The target was the LSM domain-containing protein from Acidobacteriota.

Target sequence: MSNEAKYLRLLADNKTTIVVHLNGGEEFRGYIEYYDKRFIRLTRRGQPNLFIFKHDIKYLYEESNLPERQTA

Starting antibody Fv, with each chain numbered sequentially: VH: QVQLQQSGDDLVKPGASVKLSCKASGYTNLLVFFDWIKQRPGQGLEWIGRIFALFENQYYNEIFKGKATLTVDISSSTAYIQLSSLSSEDSAVYFCARAAAAGNYMEYWGQGTSVTVSS VL: DIQMTQSPASLSASVGETVTITCRTSGDISNLLAWYQQKQGKSPQLLVYNAKNLGDGVPSRFSGSGSVTQYTLKISSLQPEDFGNYYCQHYYRDPFTFGGGTKVEIK

In silico complex, binder last:
Amino acid sequence: MSNEAKYLRLLADNKTTIVVHLNGGEEFRGYIEYYDKRFIRLTRRGQPNLFIFKHDIKYLYEESNLPERQTA
Amino acid sequence: QVQLQQSGDDLVKPGASVKLSCKASGYTNLLVFFDWIKQRPGQGLEWIGRIFALFENQYYNEIFKGKATLTVDISSSTAYIQLSSLSSEDSAVYFCARAAAAGNYMEYWGQGTSVTVSS
Amino acid sequence: DIQMTQSPASLSASVGETVTITCRTSGDISNLLAWYQQKQGKSPQLLVYNAKNLGDGVPSRFSGSGSVTQYTLKISSLQPEDFGNYYCQHYYRDPFTFGGGTKVEIK
Repeated sequence: MSNEAKYLRLLADNKTTIVVHLNGGEEFRGYIEYYDKRFIRLTRRGQPNLFIFKHDIKYLYEESNLPERQTA
Repeated sequence: QVQLQQSGDDLVKPGASVKLSCKASGYTNLLVFFDWIKQRPGQGLEWIGRIFALFENQYYNEIFKGKATLTVDISSSTAYIQLSSLSSEDSAVYFCARAAAAGNYMEYWGQGTSVTVSS
Repeated sequence: DIQMTQSPASLSASVGETVTITCRTSGDISNLLAWYQQKQGKSPQLLVYNAKNLGDGVPSRFSGSGSVTQYTLKISSLQPEDFGNYYCQHYYRDPFTFGGGTKVEIK
């Protein structure tokens, strides 16, 4: 299992809240329900769940690691 | 605590290619960008591009598309830049830097690698 | 592309003086701006991120301010070790351009 797959599995198992920033500037918050080689499925509270292709993701981070908001 | 160790300086011929490396030591993290920055002698800093380590997606300054190719080897925590079709304009110091994806600013910098293209 | 206009290009000041370096942007960058110090023959080092926050270990005589399109780095009580080049950079959207730099020389 690749380092990527191991990390995504950890996020999914723990239902870690992540922020996903797309190439087009869109930002989504939720947790990974499941994933494969090409995409992730992001489950969001009160909003439609999303299938997001990995190549559309500019970056993502764990919500607890947001530097400006972690101190509030 | 995070240290970026870049490969040694290179003297190369025009038209050749060179591949520079940047090894991160310390805490392993996949939610980072590795950035590359060019500085010609006596000149300012020029952003080349970045690669998101988790998914290895690359993002380039348009002026470096076709010149630079960014890759990363996640298992060794090493980022690479390949520079192709070298000319005298490519003679510069090349820095790598690492940014947490949550912040995007370049918190850690390597020592730089000097590339000299002989005429 | 967001253009970064940094001024002055160079300055000379005595130890103990306060100096100010300005970075103007061609569009609103929402405080996503960093300042770096580069000493002669060395790599850049982070001083300020998100316009106002000091990096780890950065002396309190450095401060950042500004918003929207005008940002300022202030060095209070200039020390001999502060000479070198200073660069602003935005990270609002690609490409993450740098300002042209400011050379600070100590009299």

All structures and outcomes here were computed, and none has been tested by experiment.

## Candidate 1

Heavy F55H and heavy A102I were applied to the starting design, the first parent. Heavy F55 had packed against target E4, K54, I57 and L60, and heavy A102 against target Y61 and P67. Predicted affinity decreased sharply, and no reliable pose emerged. Histidine may have been too polar beside target I57 and L60, or isoleucine too bulky for the alanine's site.

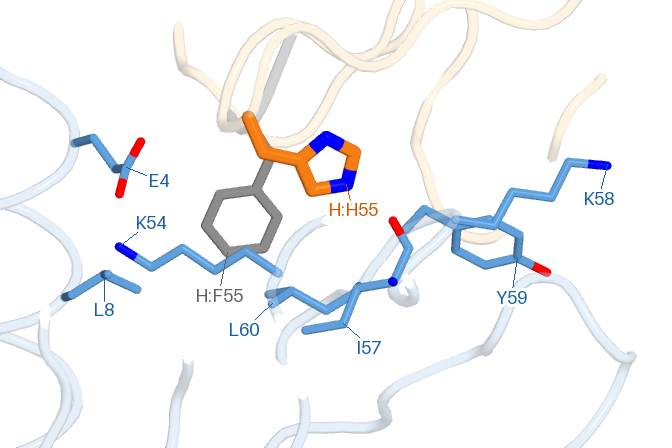
Heavy F55H overlaid on the parent's pose near target E4, K54, I57 and L60, with the old side chain gray, the new one orange and target residues blue. In every panel, a dashed line is a polar contact in that particular model; the description keeps to bonds found in a majority of the models.

## Candidate 2

Heavy N57Q was paired with heavy A102R. The asparagine had hydrogen-bonded to the backbone of target K54 and I57, while the alanine lay against target Y61 and P67. The pair was predicted to be strongly deleterious, leaving the binding mode uncertain. Backbone hydrogen bonds demand precise geometry, which glutamine's extra methylene may have spoiled, although the arginine could also have contributed.

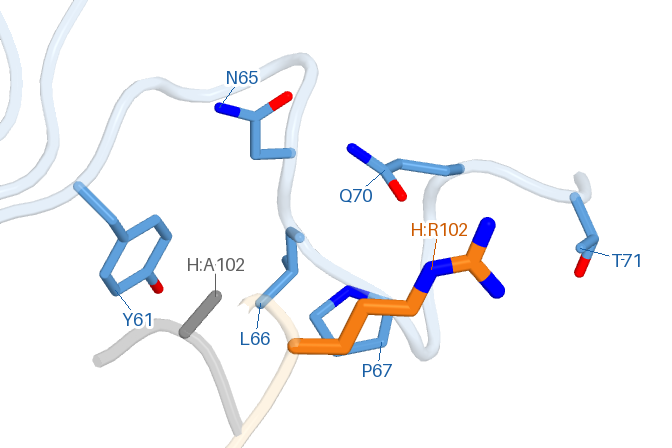
Heavy A102R overlaid on the parent's pose near target Y61, N65 and P67.

## Candidate 3

The changes were heavy Y59L and heavy N104T. Heavy Y59 had packed on target K58 and hydrogen-bonded to target N23 and the I57 backbone; heavy N104 had hydrogen-bonded to the target's own Y59. A large decrease in predicted affinity followed, with no dependable placement of the antibody. Leucine's side chain cannot hydrogen-bond and threonine has less reach than asparagine, so lost polar contacts were a possible cause.

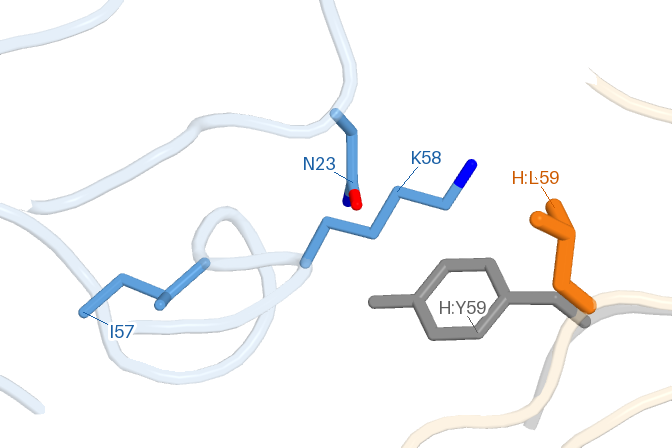
Heavy Y59L overlaid on the parent's pose beside target N23, I57 and K58.

## Candidate 4

Heavy L31G and heavy F55I altered neighbors of target L60. Heavy L31 had also touched target Y7 and Y61, and heavy F55 target E4, K54 and I57. Predicted affinity decreased steeply, and the complex could not be modelled with confidence. Removing one side chain and shrinking another probably left too little nonpolar surface to cover this patch.

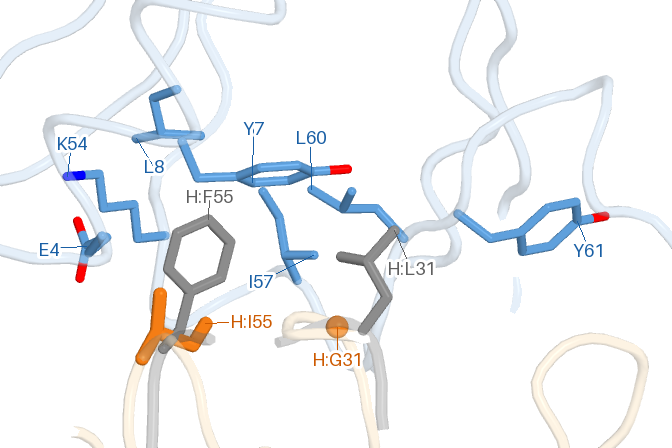
Heavy L31G and F55I overlaid on the parent's pose near target Y7, I57, L60 and Y61.

## Candidate 5

This candidate combined heavy G103R with light L32Y. The glycine had only grazed target P67, and the leucine had no persistent target contact. Predicted affinity increased, and the candidate became the parent. Neither new side chain engaged the target steadily, so the contacts did not explain the gain.

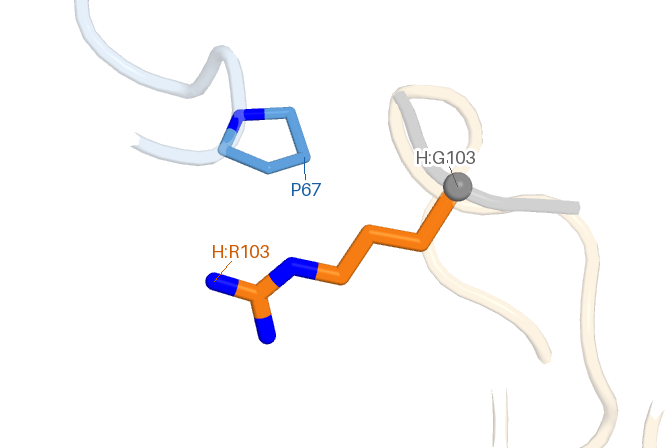
Heavy G103R near target P67.

## Candidate 6

Heavy T28N came with heavy N104Q. The threonine had made no lasting target contact, whereas the asparagine had hydrogen-bonded to target Y59. These changes were predicted to be beneficial, and both were carried forward. Heavy N28 stayed clear of the target, and heavy Q104 packed on target Y59 in place of the hydrogen bond. The longer side chain may have suited the aromatic ring, but its effect was not isolated.

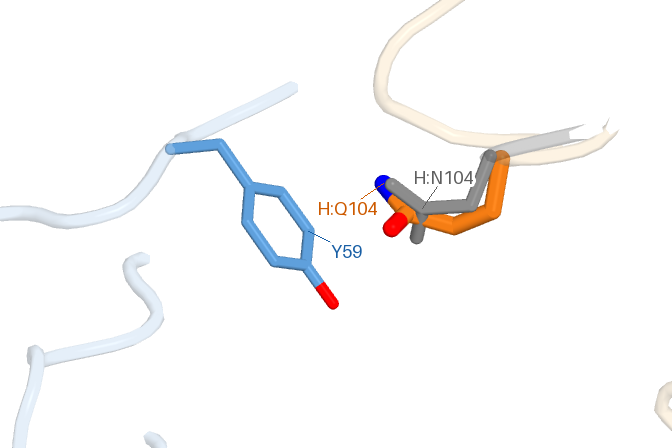
Heavy N104Q beside target Y59.

## Candidate 7

Next came heavy F52N and light N31Y. Heavy F52 had rested on target Y59 and L60, while light N31 had no stable partner on the target. The combination was predicted to be highly deleterious and gave no trustworthy pose. A small polar amide was probably a poor substitute for a phenyl ring on this hydrophobic stretch of strand.

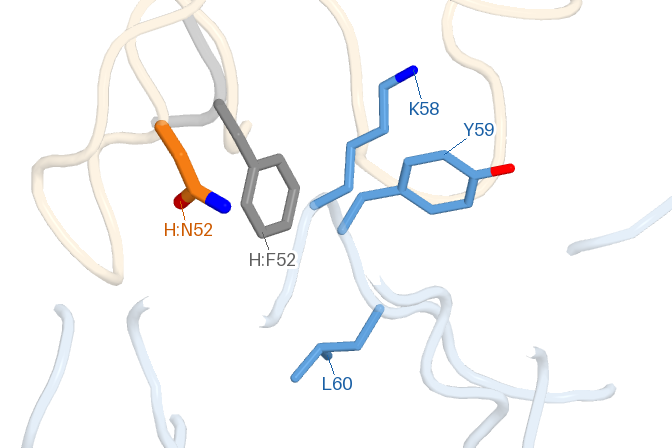
Heavy F52N with target K58, Y59 and L60.

## Candidate 8

Heavy L54N was tested with light N31Q. The leucine had packed against target E4, Y7 and L60; the light-chain asparagine had lacked steady contacts. Predicted affinity decreased greatly, and the pose was unresolved. Asparagine is close to leucine in size, so the likely problem was burying a polar group between the target's helix and strand, though the light-chain change could not be excluded.

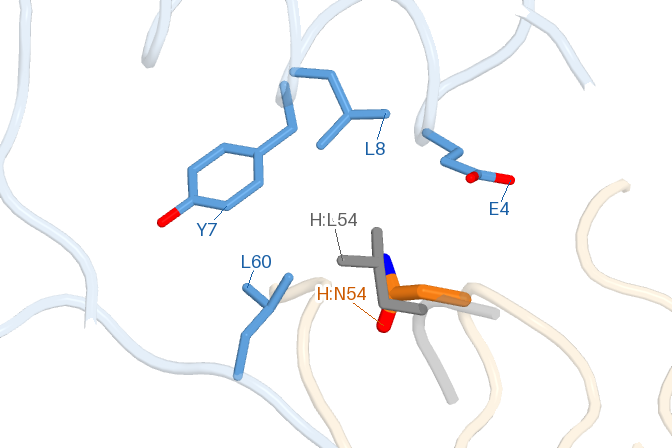
Heavy L54N with target E4, Y7, L8 and L60.

## Candidate 9

Heavy N29S and light F96L replaced residues that made no consistent contact with the target. The result was an increase in predicted affinity, making this candidate the new parent. The replacements had no steady contacts either. An indirect effect on loop shape or chain pairing was conceivable, but the interface offered no explanation.

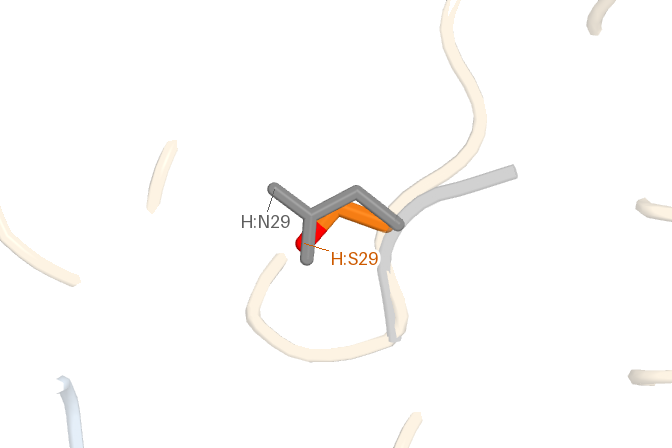
Heavy N29S, with no target residue close enough to draw.

## Candidate 10

Heavy L31E and heavy F33Y were introduced together. In the parent, heavy L31 had packed on target Y7, L60 and Y61, and heavy F33 on target Y59. Predicted affinity decreased, so the parent was retained.

Both new residues preserved that packing. Heavy E31 added hydrogen bonds to target Y7, N65 and the E62 backbone, and heavy Y33 added one to the target K58 backbone. However, the new glutamate sat close to the like charge of target E62. Repulsion and the cost of stripping water from a carboxylate may have outweighed the extra bonds.

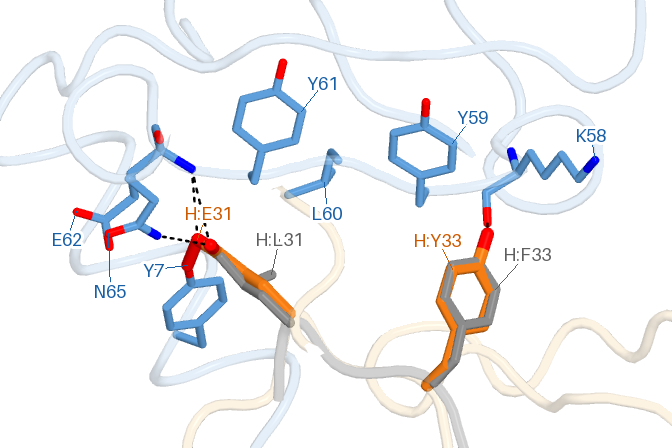
Heavy L31E and F33Y with target Y7, K58, Y59, L60, Y61, E62 and N65.

## Candidate 11

Here heavy F52W accompanied heavy N57Q. The phenylalanine had contacted target K58, Y59 and L60, and the asparagine had bonded to the backbone of target K54 and I57. The changes were predicted to be severely deleterious, and no convincing complex formed. Tryptophan may have crowded the strand. Heavy N57Q had also featured in candidate 2, which made it a suspect, although it was never tested alone.

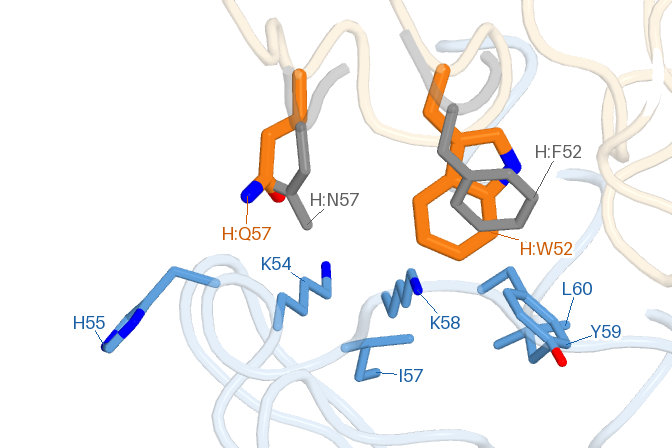
Heavy F52W and N57Q with target K54, I57, K58, Y59 and L60.

## Candidate 12

Heavy A100D and light G55A changed positions without sustained target contacts. The pair was predicted to be neutral and was not kept. Neither replacement engaged the target steadily, although heavy N57 gained a contact with target H55. These peripheral positions appeared to tolerate the changes without profiting from them.

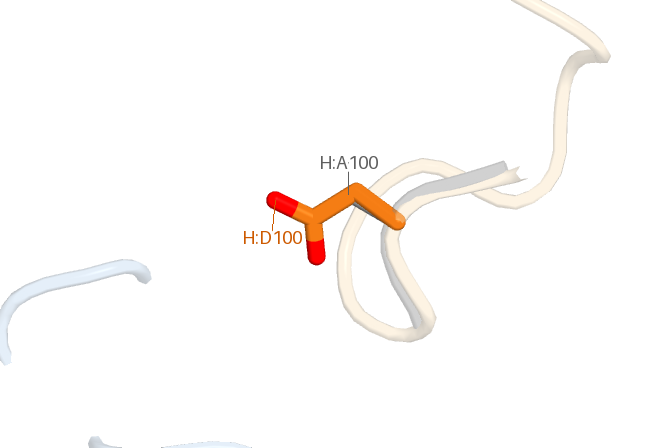
Heavy A100D, with no target residue near enough to show.

## Candidate 13

Heavy L31V was combined with heavy N57F. The leucine had spanned target Y7, L60 and Y61, and the asparagine had hydrogen-bonded to the target backbone at K54 and I57. Predicted affinity decreased substantially.

Heavy V31 reached only target Y7, and heavy F57 traded the backbone bonds for packing on target K54 and H55. Heavy F55 also lost a contact with target L8, while heavy Y59 lost its bond to target N23 and gained one to the K58 backbone. The new contacts apparently could not compensate for the thinner hydrophobic packing and missing bonds.

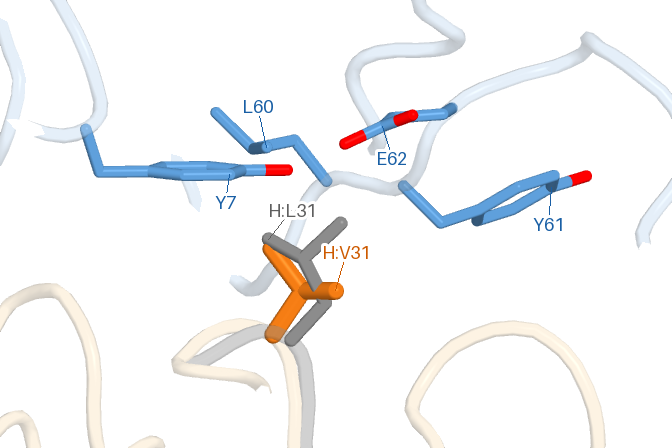
Heavy L31V with target Y7, L60, Y61 and E62.

## Candidate 14

Heavy Y59R and heavy A102K added positive charges. The tyrosine had bonded to target N23 and the I57 backbone and packed on target K58; the alanine had touched target Y61 and P67. Predicted affinity was essentially unchanged, and the parent stayed.

The pose shifted. Heavy R59 still packed on target K58, now as a like charge, but lacked the tyrosine's hydrogen bonds. Heavy K102 kept target Y61 and bonded to the backbone of target S64 and N65. Heavy N57 moved a backbone bond from target K54 to K58, heavy F55 left target L8, and heavy A101 left target Y59. Gains and losses seemed to cancel, and the lysine's fit suggested that size alone had not explained the earlier results at heavy position 102.

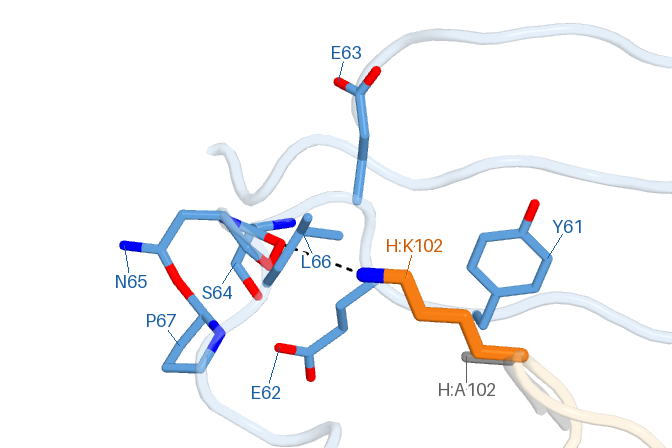
Heavy A102K with target Y61, S64, N65 and P67.

## Candidate 15

Heavy L31I and heavy F55L both preserved hydrophobic character. Heavy L31 had contacted target Y7, L60 and Y61, and heavy F55 target E4, L8, K54, I57 and L60. They were predicted to be strongly deleterious. Both replacements lost target L60, and heavy L55 also lost target L8. Shape and reach therefore seemed to matter as well as hydrophobicity.

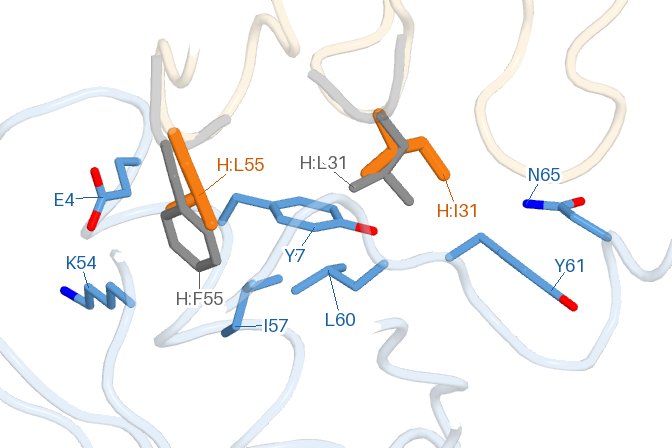
Heavy L31I and F55L with target E4, Y7, K54, I57, L60 and Y61.

## What the target favored

The best design was candidate 9, carrying heavy T28N, N29S, G103R and N104Q with light L32Y and F96L. Its interface was modelled confidently, and its predicted affinity was far above that of the starting design.

Its sequence: VH: QVQLQQSGDDLVKPGASVKLSCKASGYNSLLVFFDWIKQRPGQGLEWIGRIFALFENQYYNEIFKGKATLTVDISSSTAYIQLSSLSSEDSAVYFCARAAAARQYMEYWGQGTSVTVSS VL: DIQMTQSPASLSASVGETVTITCRTSGDISNYLAWYQQKQGKSPQLLVYNAKNLGDGVPSRFSGSGSVTQYTLKISSLQPEDFGNYYCQHYYRDPLTFGGGTKVEIK

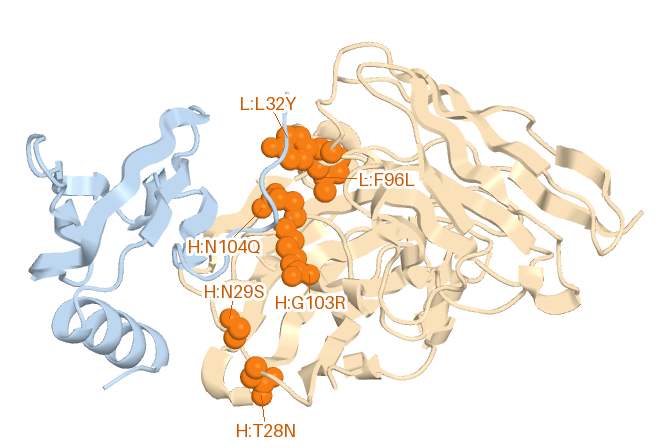
The whole final complex, with the target pale blue, the binder pale orange and side chains that differ from the start as orange spheres.

The predictions favored a closely fitted hydrophobic cover over target Y7, L60 and their neighbors: leucines at heavy 31 and 54 and phenylalanines at heavy 52 and 55. Heavy L30, F33, A101 and A102 extended this packing. Polar contacts bordered it, with heavy N57 bonding to the backbone of target K54 and I57, heavy Y59 bonding to target N23 and the I57 backbone, and light D94 forming a salt bridge with target K58. Heavy Q104 lay against target Y59.

Every candidate that altered heavy 31, 52, 54, 55 or 57 lost predicted affinity, though changes always came in pairs, leaving individual effects uncertain. The predictions argued against shrinking, reshaping or adding polarity to the hydrophobic core, replacing heavy N57, or placing an acid near target E62. They favored keeping that core intact and varying the loop positions around it.